Side-chain substitutions in a minibinder designed against a UspA domain protein

The target was a UspA (universal stress protein A) domain-containing protein from Planctomycetota. Its site combined hydrophobic and acidic helical surfaces with proline-containing loops.

Target sequence: MRVLLAVDSSPYSQQAVEFASHLPLRKPVDFDLVSVVAPPMLVDTGGMSMPMDFGSFLEIETDRSREAIDAVASDLKSQDHVHSVHTHVPIGPPTSALLDVADESGADLIVLGAIGHSAIERVLLGSVSDYVATHADMSTLVVRPTSEADVEPDLQKIMLALSGRPEDERMLTWLRELKLRPNVEVHLVRVLDRFSYYRQDLRQQASDAWQAQHEQAQAQILDFETKLQQLGLNTETHFVESNHVGETLVEYARRHGCDLAVTGDSDSGLLTRVFLGSTSRYVLRHADCSVLIIRDREDRAKAHRQIAEQSLAST

Starting 64-residue binder: RSPYKLFSRMFELYKEVKRRNNGYVDPRFDSMLFEAWFYAANGARRKLERIAREFIREFRRELR

Folding the sequences together gives this model.
């Protein structure tokens, strides 16, 4: 498995690296570490005459980033499950730099801290992490800092946000590749959006179609649970109707103390300008725990081609 | 390609010139590097490509 780790000097980045290094990923693991040097944007219209030491400034900043990233690389190389570690110190905007390295290296997973170097404590999700997680073509893990800094990063409770769509099978594929400890709880959560099926005036006018869909959704979650139990996983199911799916998922994860929320990347009928569905985006931005967004590169490649064809047709 | 990849290649050449000249770099290379950053950051791709070609040409002269 090939993993891209975004590294900066923040304590949040270090927590993300530790979380990723303790994940029971499919072995062997190849790491690409990326620390982006982003010189400040110059806004002065006469800024063409910057100080004659610009090259020296870049050297100092890249040397600092290189030294820090090499220390992380040395620690990772000492681990038995690590096959290779490559380091990158690109100069440019962090969002495009991270995505470019991820695409060029063929990363299966991007790992980011939720909060970057310049963020304040009150920010739940930094702008770089939000952009990368929303636009990446591969699975993305956004690691949130724990309130207890001395607690080891350990997966105890995982929430799977099941959509009832075929894409849920990607979560099963991910879990087959993980060597979770036997005491890890896997919470299968299926939320039916009441407003999607309730365009009529009154809820008490529930139709046979609504009841059939409800029964189908319950059967789907139980079938998925059976597949996970055949892997030896400890499972719990939760099935609920709600007016807001994203809020329900976030509240579930918070109430049950989930360490990780796993979501898909798609939302029905939103293939044009948004590469992350509204439910997944809500969970990403509002969850108190780490979030894993599951993606398939071939499906993303198809989506990109479809968007390009639509753009040509409209011009 | 990303304009920042072209900039990064210029910076690698800048470091090589500096290394070969015992830490000395003609101020023109520093000025061209800064202009290139300004063009990359402002999406001025044609200007970036022109300054990059000039930089590479001057770098090759320094290696002779």
């Amino acid at each position: 498995m090939r993993v891209l780790l975004a590294v900066d000097s923040s304590p949040y980045s270090q927590q993300a690296v530790e979380f990723a290094s303790h994940l029971p990923l499919r072995k062997p693991v190849d790491f690409d570490l990326v620390s982006v040097v982003a010189p400040p944007m110059l806004v002065d219209t006469g800024g063409m005459s910057m100080p004659m030491d610009f090259g020296s400034f870049l050297e100092i900043e890249t040397d600092r980033s290189r030294e820090a990233i090499d220390a992380v690389a040395s620690d990772l190389k000492s681990q038995d499950h690590v096959h290779s570690v490559h380091t990158h110190v690109p100069i440019g905007p962090p969002t495009s730099a991270l995505l470019d390295v991820a695409d060029e290296s063929g990363a299966d997973l991007i790992v980011l801290g939720a909060i970057g170097h310049s963020a304040i404590e009150r920010v739940l999700l930094g702008s770089v992490s939000d952009y990368v997680a929303t636009h990446a073509d591969m699975s993305t893990l956004v690691v949130r800092p724990t309130s207890e800094a001395d607690v080891e990063p350990d997966l105890q409770k995982i929430m799977l946000a099941l959509s009832g769509r075929p894409e849920d099978e990607r979560m099963l594929t991910w879990l087959r590749e993980l060597k979770l400890r036997p005491n890890v709880e896997v919470h299968l959560v299926r939320v039916l959006d009441r407003f999607s099926y309730y365009r009529q005036d009154l809820r008490q006018q529930a139709s046979d179609a609504w009841q059939a869909q409800h029964e189908q959704a319950q059967a789907q979650i139980l079938d998925f649970e059976t597949k996970l139990q055949q892997l030896g996983l400890n499972t719990e199911t939760h099935f609920v109707e709600s007016n807001h799916v994203g809020e329900t998922l976030v509240e579930y994860a918070r109430r049950h103390g989930c360490d990780l929320a796993v979501t898909g990347d798609s939302d029905s009928g939103l293939l044009t300008r948004v590469f992350l569905g509204s439910t997944s985006r809500y969970v990403l931005r509002h969850a108190d725990c780490s979030v894993l967004i599951i993606r398939d590169r071939e499906d993303r490649a198809k989506a990109h081609r479809q968007i390009a064809e639509q753009s040509l047709a409209s011009t | 390609r990303s304009p920042y990849k072209l900039f990064s290649r210029m910076f690698e050449l800048y470091k090589e010139v500096k290394r070969r000249n015992n830490g000395y770099v003609d101020p023109r290379f520093d000025s061209m590097l800064f202009e290139a950053w300004f063009y990359a950051a402002n999406g001025a791709r044609r200007k970036l490509e022109r300054i990059a070609r000039e930089f590479i040409r001057e770098f090759r002269r320094e290696l002779r």

All structures and binding outcomes were computed, and none was measured. Each trial was compared with the template, the best design up to that point. Substituted residues always belonged to the binder, whose first and second helices faced the target.

Trial 1 made p.Phe7Glu in the first helix, where the phenylalanine had rested against target Phe54, Leu58 and Ile91. The predicted hold on the target was far looser, and no reliable pose emerged. A carboxylate was probably costly to bury in this hydrophobic patch.

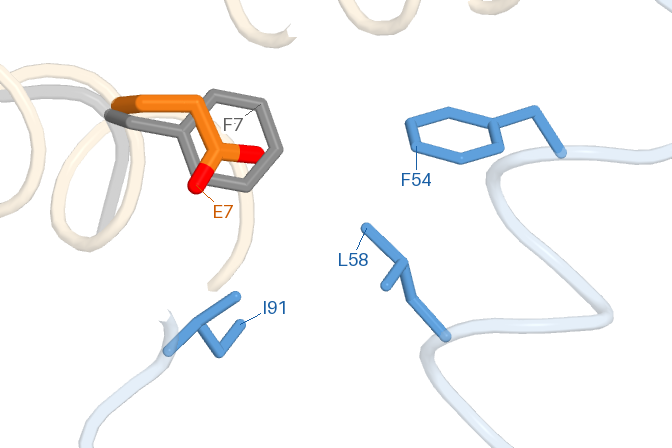
p.Phe7Glu laid onto the template pose near target Phe54, Leu58 and Ile91, with the old side chain gray, the new one orange and target residues blue. Dashes in these pictures mark polar contacts in a single prediction; the description keeps to bonds found in a majority of the models.

Trial 2 combined p.Lys18Leu and p.Leu33Ala. Lys18, in the first helix, had hydrogen-bonded to target Ser56 and formed a salt bridge with Glu59; Leu33, in the second, had touched target Phe54. As modeled, the pair severely impaired binding and left the pose uncertain. Loss of the charge, of hydrophobic bulk, or of both could have been responsible.

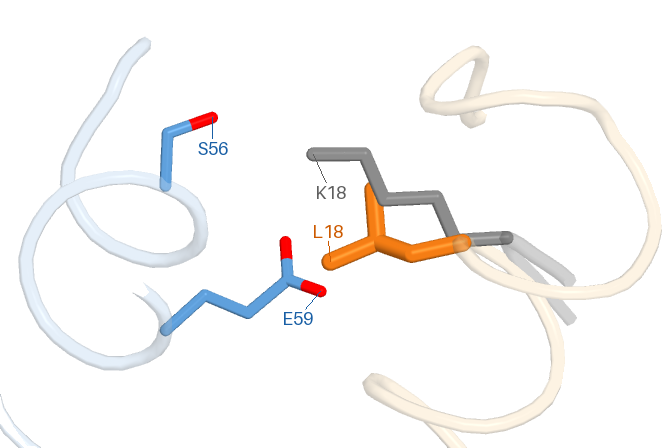
p.Lys18Leu laid onto the template pose near target Ser56 and Glu59.

Trial 3 tested p.Phe11Leu in the first helix, removing a ring that lay against target Leu58, Glu59, Thr62 and Ile91. For predicted binding, this was highly detrimental. The binder could not be placed with confidence, suggesting that hydrophobicity alone was insufficient here.

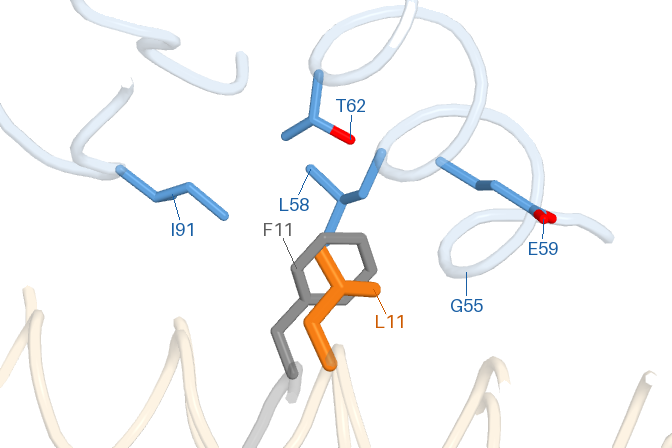
p.Phe11Leu with target Leu58, Glu59, Thr62 and Ile91.

Trial 4 made p.Glu35Gln in the second helix, where the glutamate had touched target Met48. The computed hold was about the same, and the template stood. Gln35 made no lasting target contact, and binder Phe11 left target Thr62. Neither contact appeared essential.

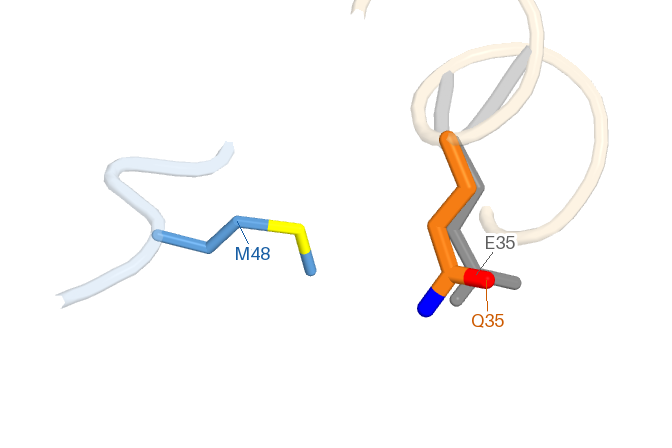
p.Glu35Gln beside target Met48.

Trial 5 paired p.Lys18His and p.Leu33Ile, again replacing the partners of target Ser56 and Glu59 and of Phe54, respectively. Modeled binding was greatly impaired, with no dependable pose. Histidine is shorter than lysine and mostly uncharged, while isoleucine branches closer to the backbone than leucine; either difference might have mattered.

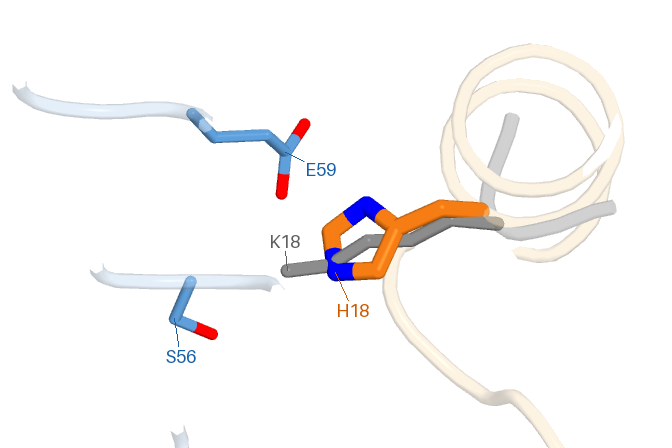
p.Lys18His laid onto the template pose near target Ser56 and Glu59.

Trial 6 introduced p.Phe34Gln in the second helix, where the ring had contacted target Leu42, Met48, Met50 and Phe54. The substitution was beneficial for predicted binding and entered the template. Gln34 kept Leu42 and Phe54 but released the methionines, while binder Phe38 reached target Val43 and Phe11 left Thr62. The contacts did not readily explain the gain, although a slimmer, polar side chain may have suited the neighboring loop.

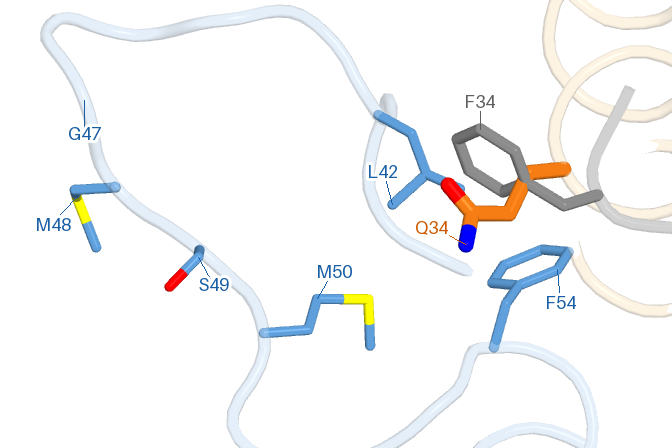
p.Phe34Gln with target Leu42, Met48, Met50 and Phe54.

Trial 7 combined p.Tyr4Phe and p.Tyr14Asp in the first helix. Tyr4 had covered target Gly92 and Pro93, and Tyr14 had lain over Gly55. The predicted hold was much looser. The binder shifted, bringing Phe4 to target Phe54 and Gly55, leaving Asp14 without a steady partner and breaking the salt bridge from binder Lys5 to target Glu104. The missing hydroxyl at position 4 or the added acid near an acidic target helix could have contributed.

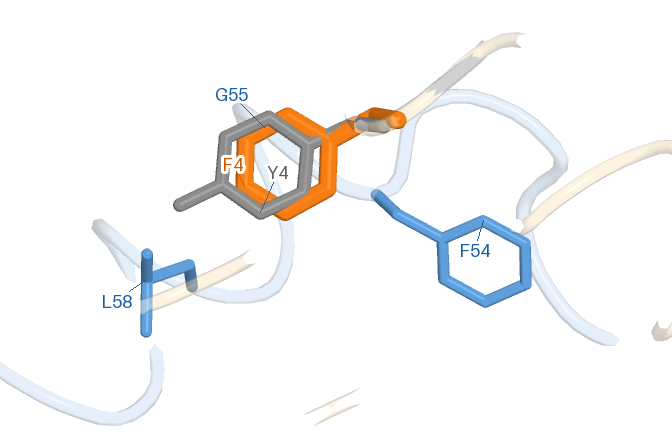
p.Tyr4Phe in superposed binder models, with target Phe54, Gly55 and Leu58.

Trial 8 made p.Tyr4Leu alone, removing the ring from target Gly92 and Pro93. This appeared in the model to impair binding sharply. Leu4 still touched both residues, but binder Phe7 lost target Phe54. A flat ring probably fitted the glycine and proline surface better than a branched chain.

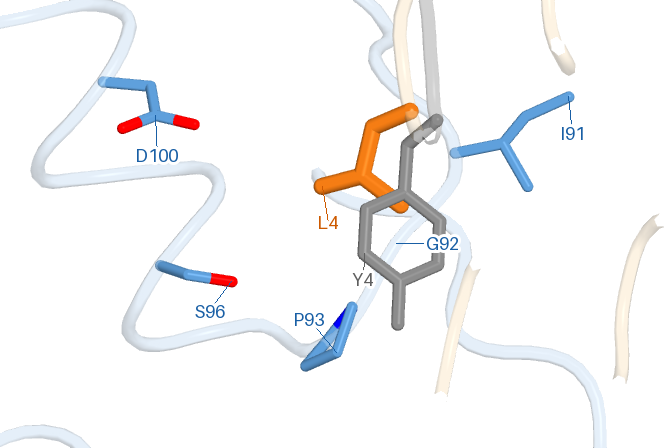
p.Tyr4Leu with target Ile91, Gly92 and Pro93.

Trial 9 tested p.Tyr14Ser, taking away the ring over target Gly55. For predicted binding it was essentially neutral, and it was not retained. Ser14 had no consistent partner, while binder Val25 met target Asp53. The tyrosine's contact was apparently dispensable or compensated.

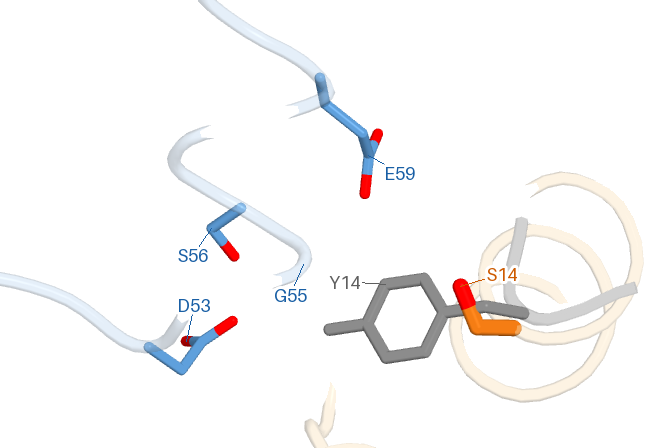
p.Tyr14Ser near target Asp53, Gly55, Ser56 and Glu59.

Trial 10 joined p.Lys5Arg and p.Phe11Met in the first helix. Lys5 had paired with target Glu104, and Phe11 had contacted Leu58, Glu59 and Ile91. The computed hold was far looser. Both replacements kept those partners and new polar contacts formed elsewhere, although binder Trp37 lost its hydrogen bond to the target Pro40 backbone. Flexible methionine may have been a poor substitute for a rigid ring, but its effect was not isolated.

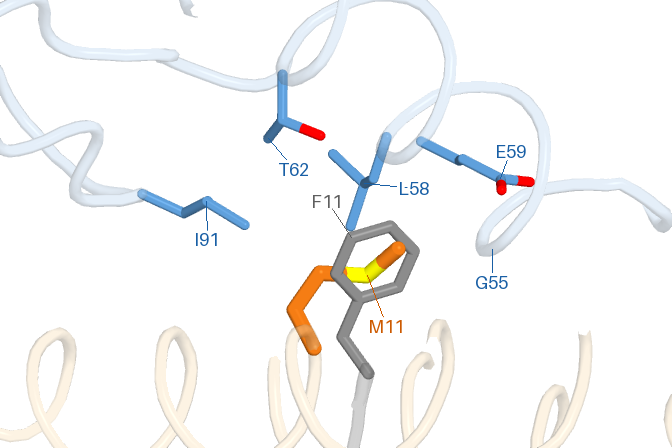
p.Phe11Met with target Leu58, Glu59 and Ile91.

Trial 11 made p.Gln34Tyr, replacing the glutamine that touched target Leu42 and Phe54. Modeled binding was impaired. Tyr34 additionally reached target Met50 and Pro51, but binder Trp37 lost its bond to Pro40. Together with the original phenylalanine, this suggested that a ring fitted less well here despite touching more of the loop.

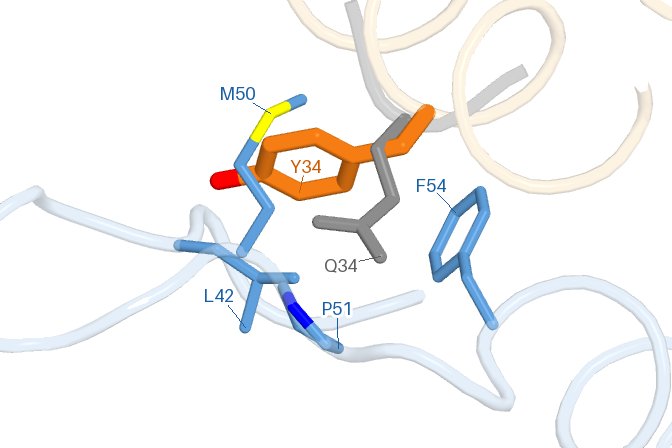
p.Gln34Tyr with target Leu42, Met50, Pro51 and Phe54.

Trial 12 combined p.Tyr14Trp and p.Trp37Tyr. Tyr14 had touched target Gly55; Trp37, in the second helix, had contacted Pro39, Leu42, Phe54 and Gly92 and bonded to the Pro40 backbone. The pair was beneficial for predicted binding, and both were carried forward. Trp14 spread across target Gly55, Ser56 and Glu59, whereas Tyr37 kept only Pro39 and Phe54. Binder Lys18 and Asp30 lost hydrogen bonds to target Ser56 and Phe54, respectively. Broader coverage by the indole may have outweighed these losses, but neither substitution could be credited separately.

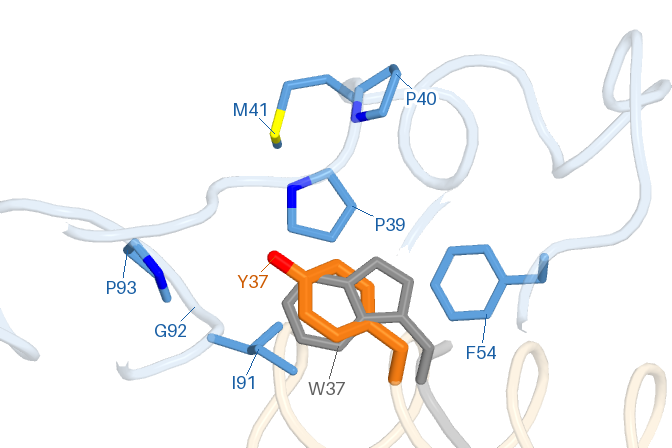
p.Trp37Tyr with target Pro39, Pro40, Phe54 and Gly92.

Trial 13 paired p.Trp14Tyr with p.Leu33Ala, shrinking the side chains on target Gly55, Ser56 and Glu59 and on Phe54, respectively. The predicted hold was far looser, and no credible pose was found. Earlier templates had tolerated Tyr14, so suspicion fell on Ala33, although Tyr37 was now also present.

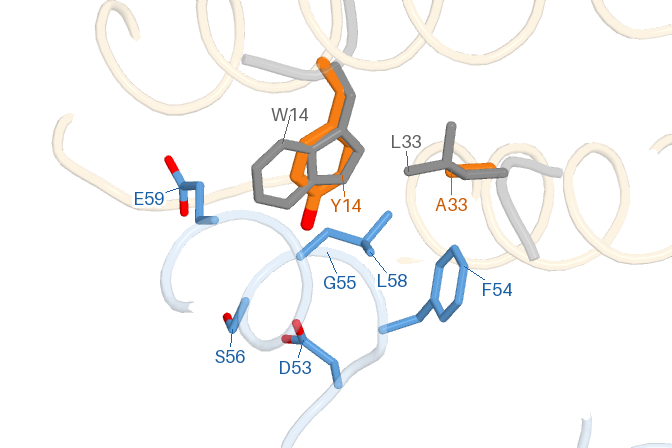
p.Trp14Tyr and p.Leu33Ala with target Phe54, Gly55, Ser56 and Glu59.

Trial 14 introduced p.Ser8Asn in the first helix, where the serine had only grazed target Ile91. In the model it enhanced binding, and it joined the template. Asn8 settled against target Pro90 and Ile91 and hydrogen-bonded to the Ile91 backbone. The longer amide probably reached a loop backbone group that serine could not.

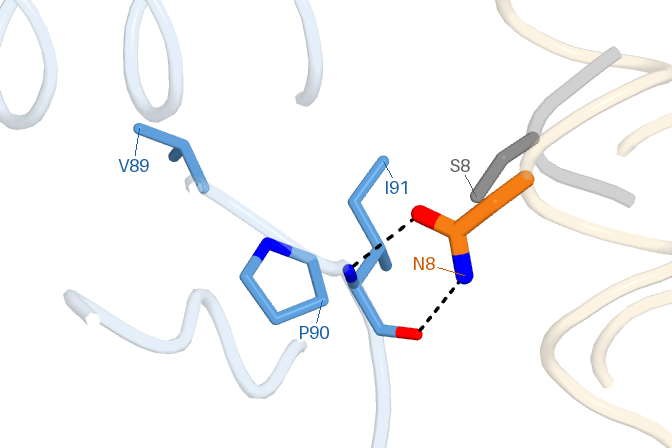
p.Ser8Asn with target Val89, Pro90 and Ile91.

Trial 15 combined p.Tyr4Trp and p.Phe11Leu. Tyr4 had covered target Gly92 and Pro93, and Phe11 had met Leu58, Glu59 and Ile91. For predicted binding, the pair was detrimental. Trp4 added target Pro39 and Ile91, but Leu11 kept only Leu58, and binder Phe7 lost Ile91. Thinner packing on the hydrophobic patch probably outweighed the wider loop coverage.

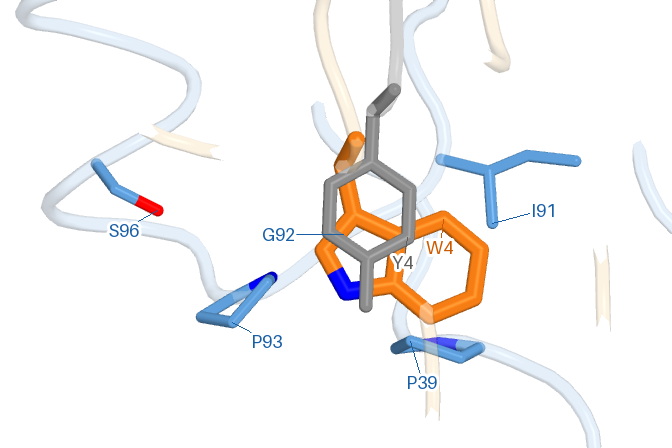
p.Tyr4Trp with target Pro39, Ile91, Gly92 and Pro93.

Trial 16 paired p.Phe11Leu with p.Ala40Tyr. Phe11 had touched target Leu58, Glu59 and Ile91, while Ala40, in the second helix, had no regular partner. The computed hold was much looser. Leu11 lost Glu59. Tyr40 bonded to the target Ile91 backbone and occupied Gly92 and Pro93, while binder Tyr4 moved to target Asp100, Val101 and Glu104. The tyrosines seemed to compete for the same surface.

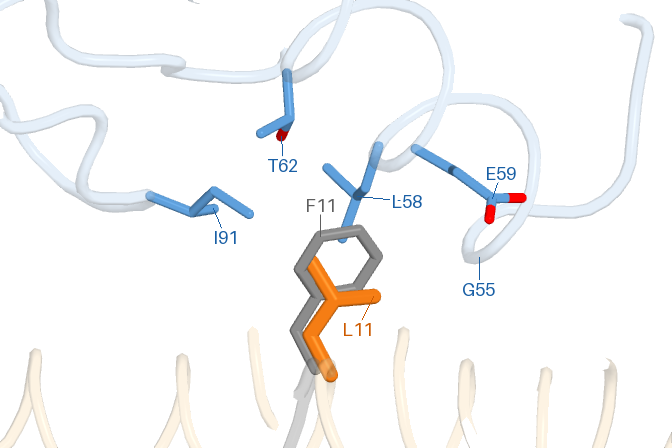
p.Phe11Leu, from the variant also carrying p.Ala40Tyr, with target Leu58, Glu59 and Ile91.

Trial 17 made p.Phe11Leu alone, removing the ring from target Leu58, Glu59 and Ile91. Modeled binding was severely impaired. Leu11 kept Leu58 and Ile91, but it and binder Trp14 and Lys18 all stopped packing against Glu59. The ring therefore seemed to help seat its neighbors. This substitution could by itself account for the loss in trial 16, and the milder loss in trial 15 suggested partial compensation by Trp4.

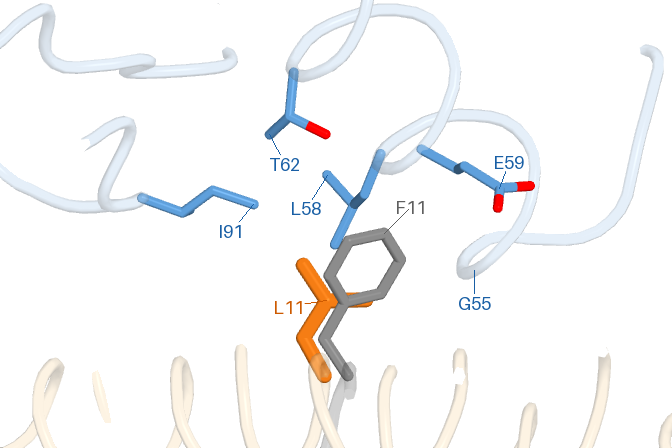
p.Phe11Leu with target Gly55, Leu58, Glu59, Thr62 and Ile91.

The best design came from trial 14 and carried p.Ser8Asn, p.Tyr14Trp, p.Phe34Gln and p.Trp37Tyr. It was predicted to bind far better than the starting design, with a confidently modeled interface.

Final sequence: RSPYKLFNRMFELWKEVKRRNNGYVDPRFDSMLQEAYFYAANGARRKLERIAREFIREFRRELR

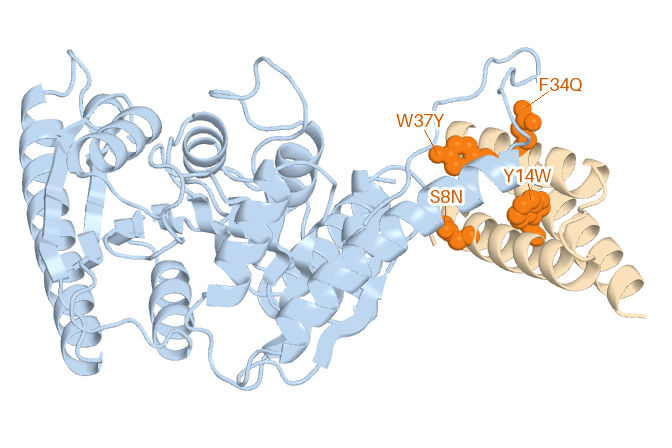
The final complex, with the target pale blue, the binder pale orange and side chains differing from the start as orange spheres.

The predictions favored a hydrophobic core of binder Phe7 and Phe11 on the target patch formed by Phe54, Leu58 and Ile91, with an aromatic ring at position 4 over target Gly92 and Pro93. Around this core they favored small amides: Asn8 bonding to the target Ile91 backbone and Gln34 beside Leu42 and Phe54. Trp14 on the target helix and Tyr37 near Pro39 were favored as a pair. Leu33 on target Phe54, and Lys5 and Lys18 opposite target Glu104 and Glu59, appeared worth keeping, though none was changed alone. The models disfavored an acid at position 7, leucine at 4 or 11, and a ring at 34, and added contacts did not reliably mean stronger predicted binding.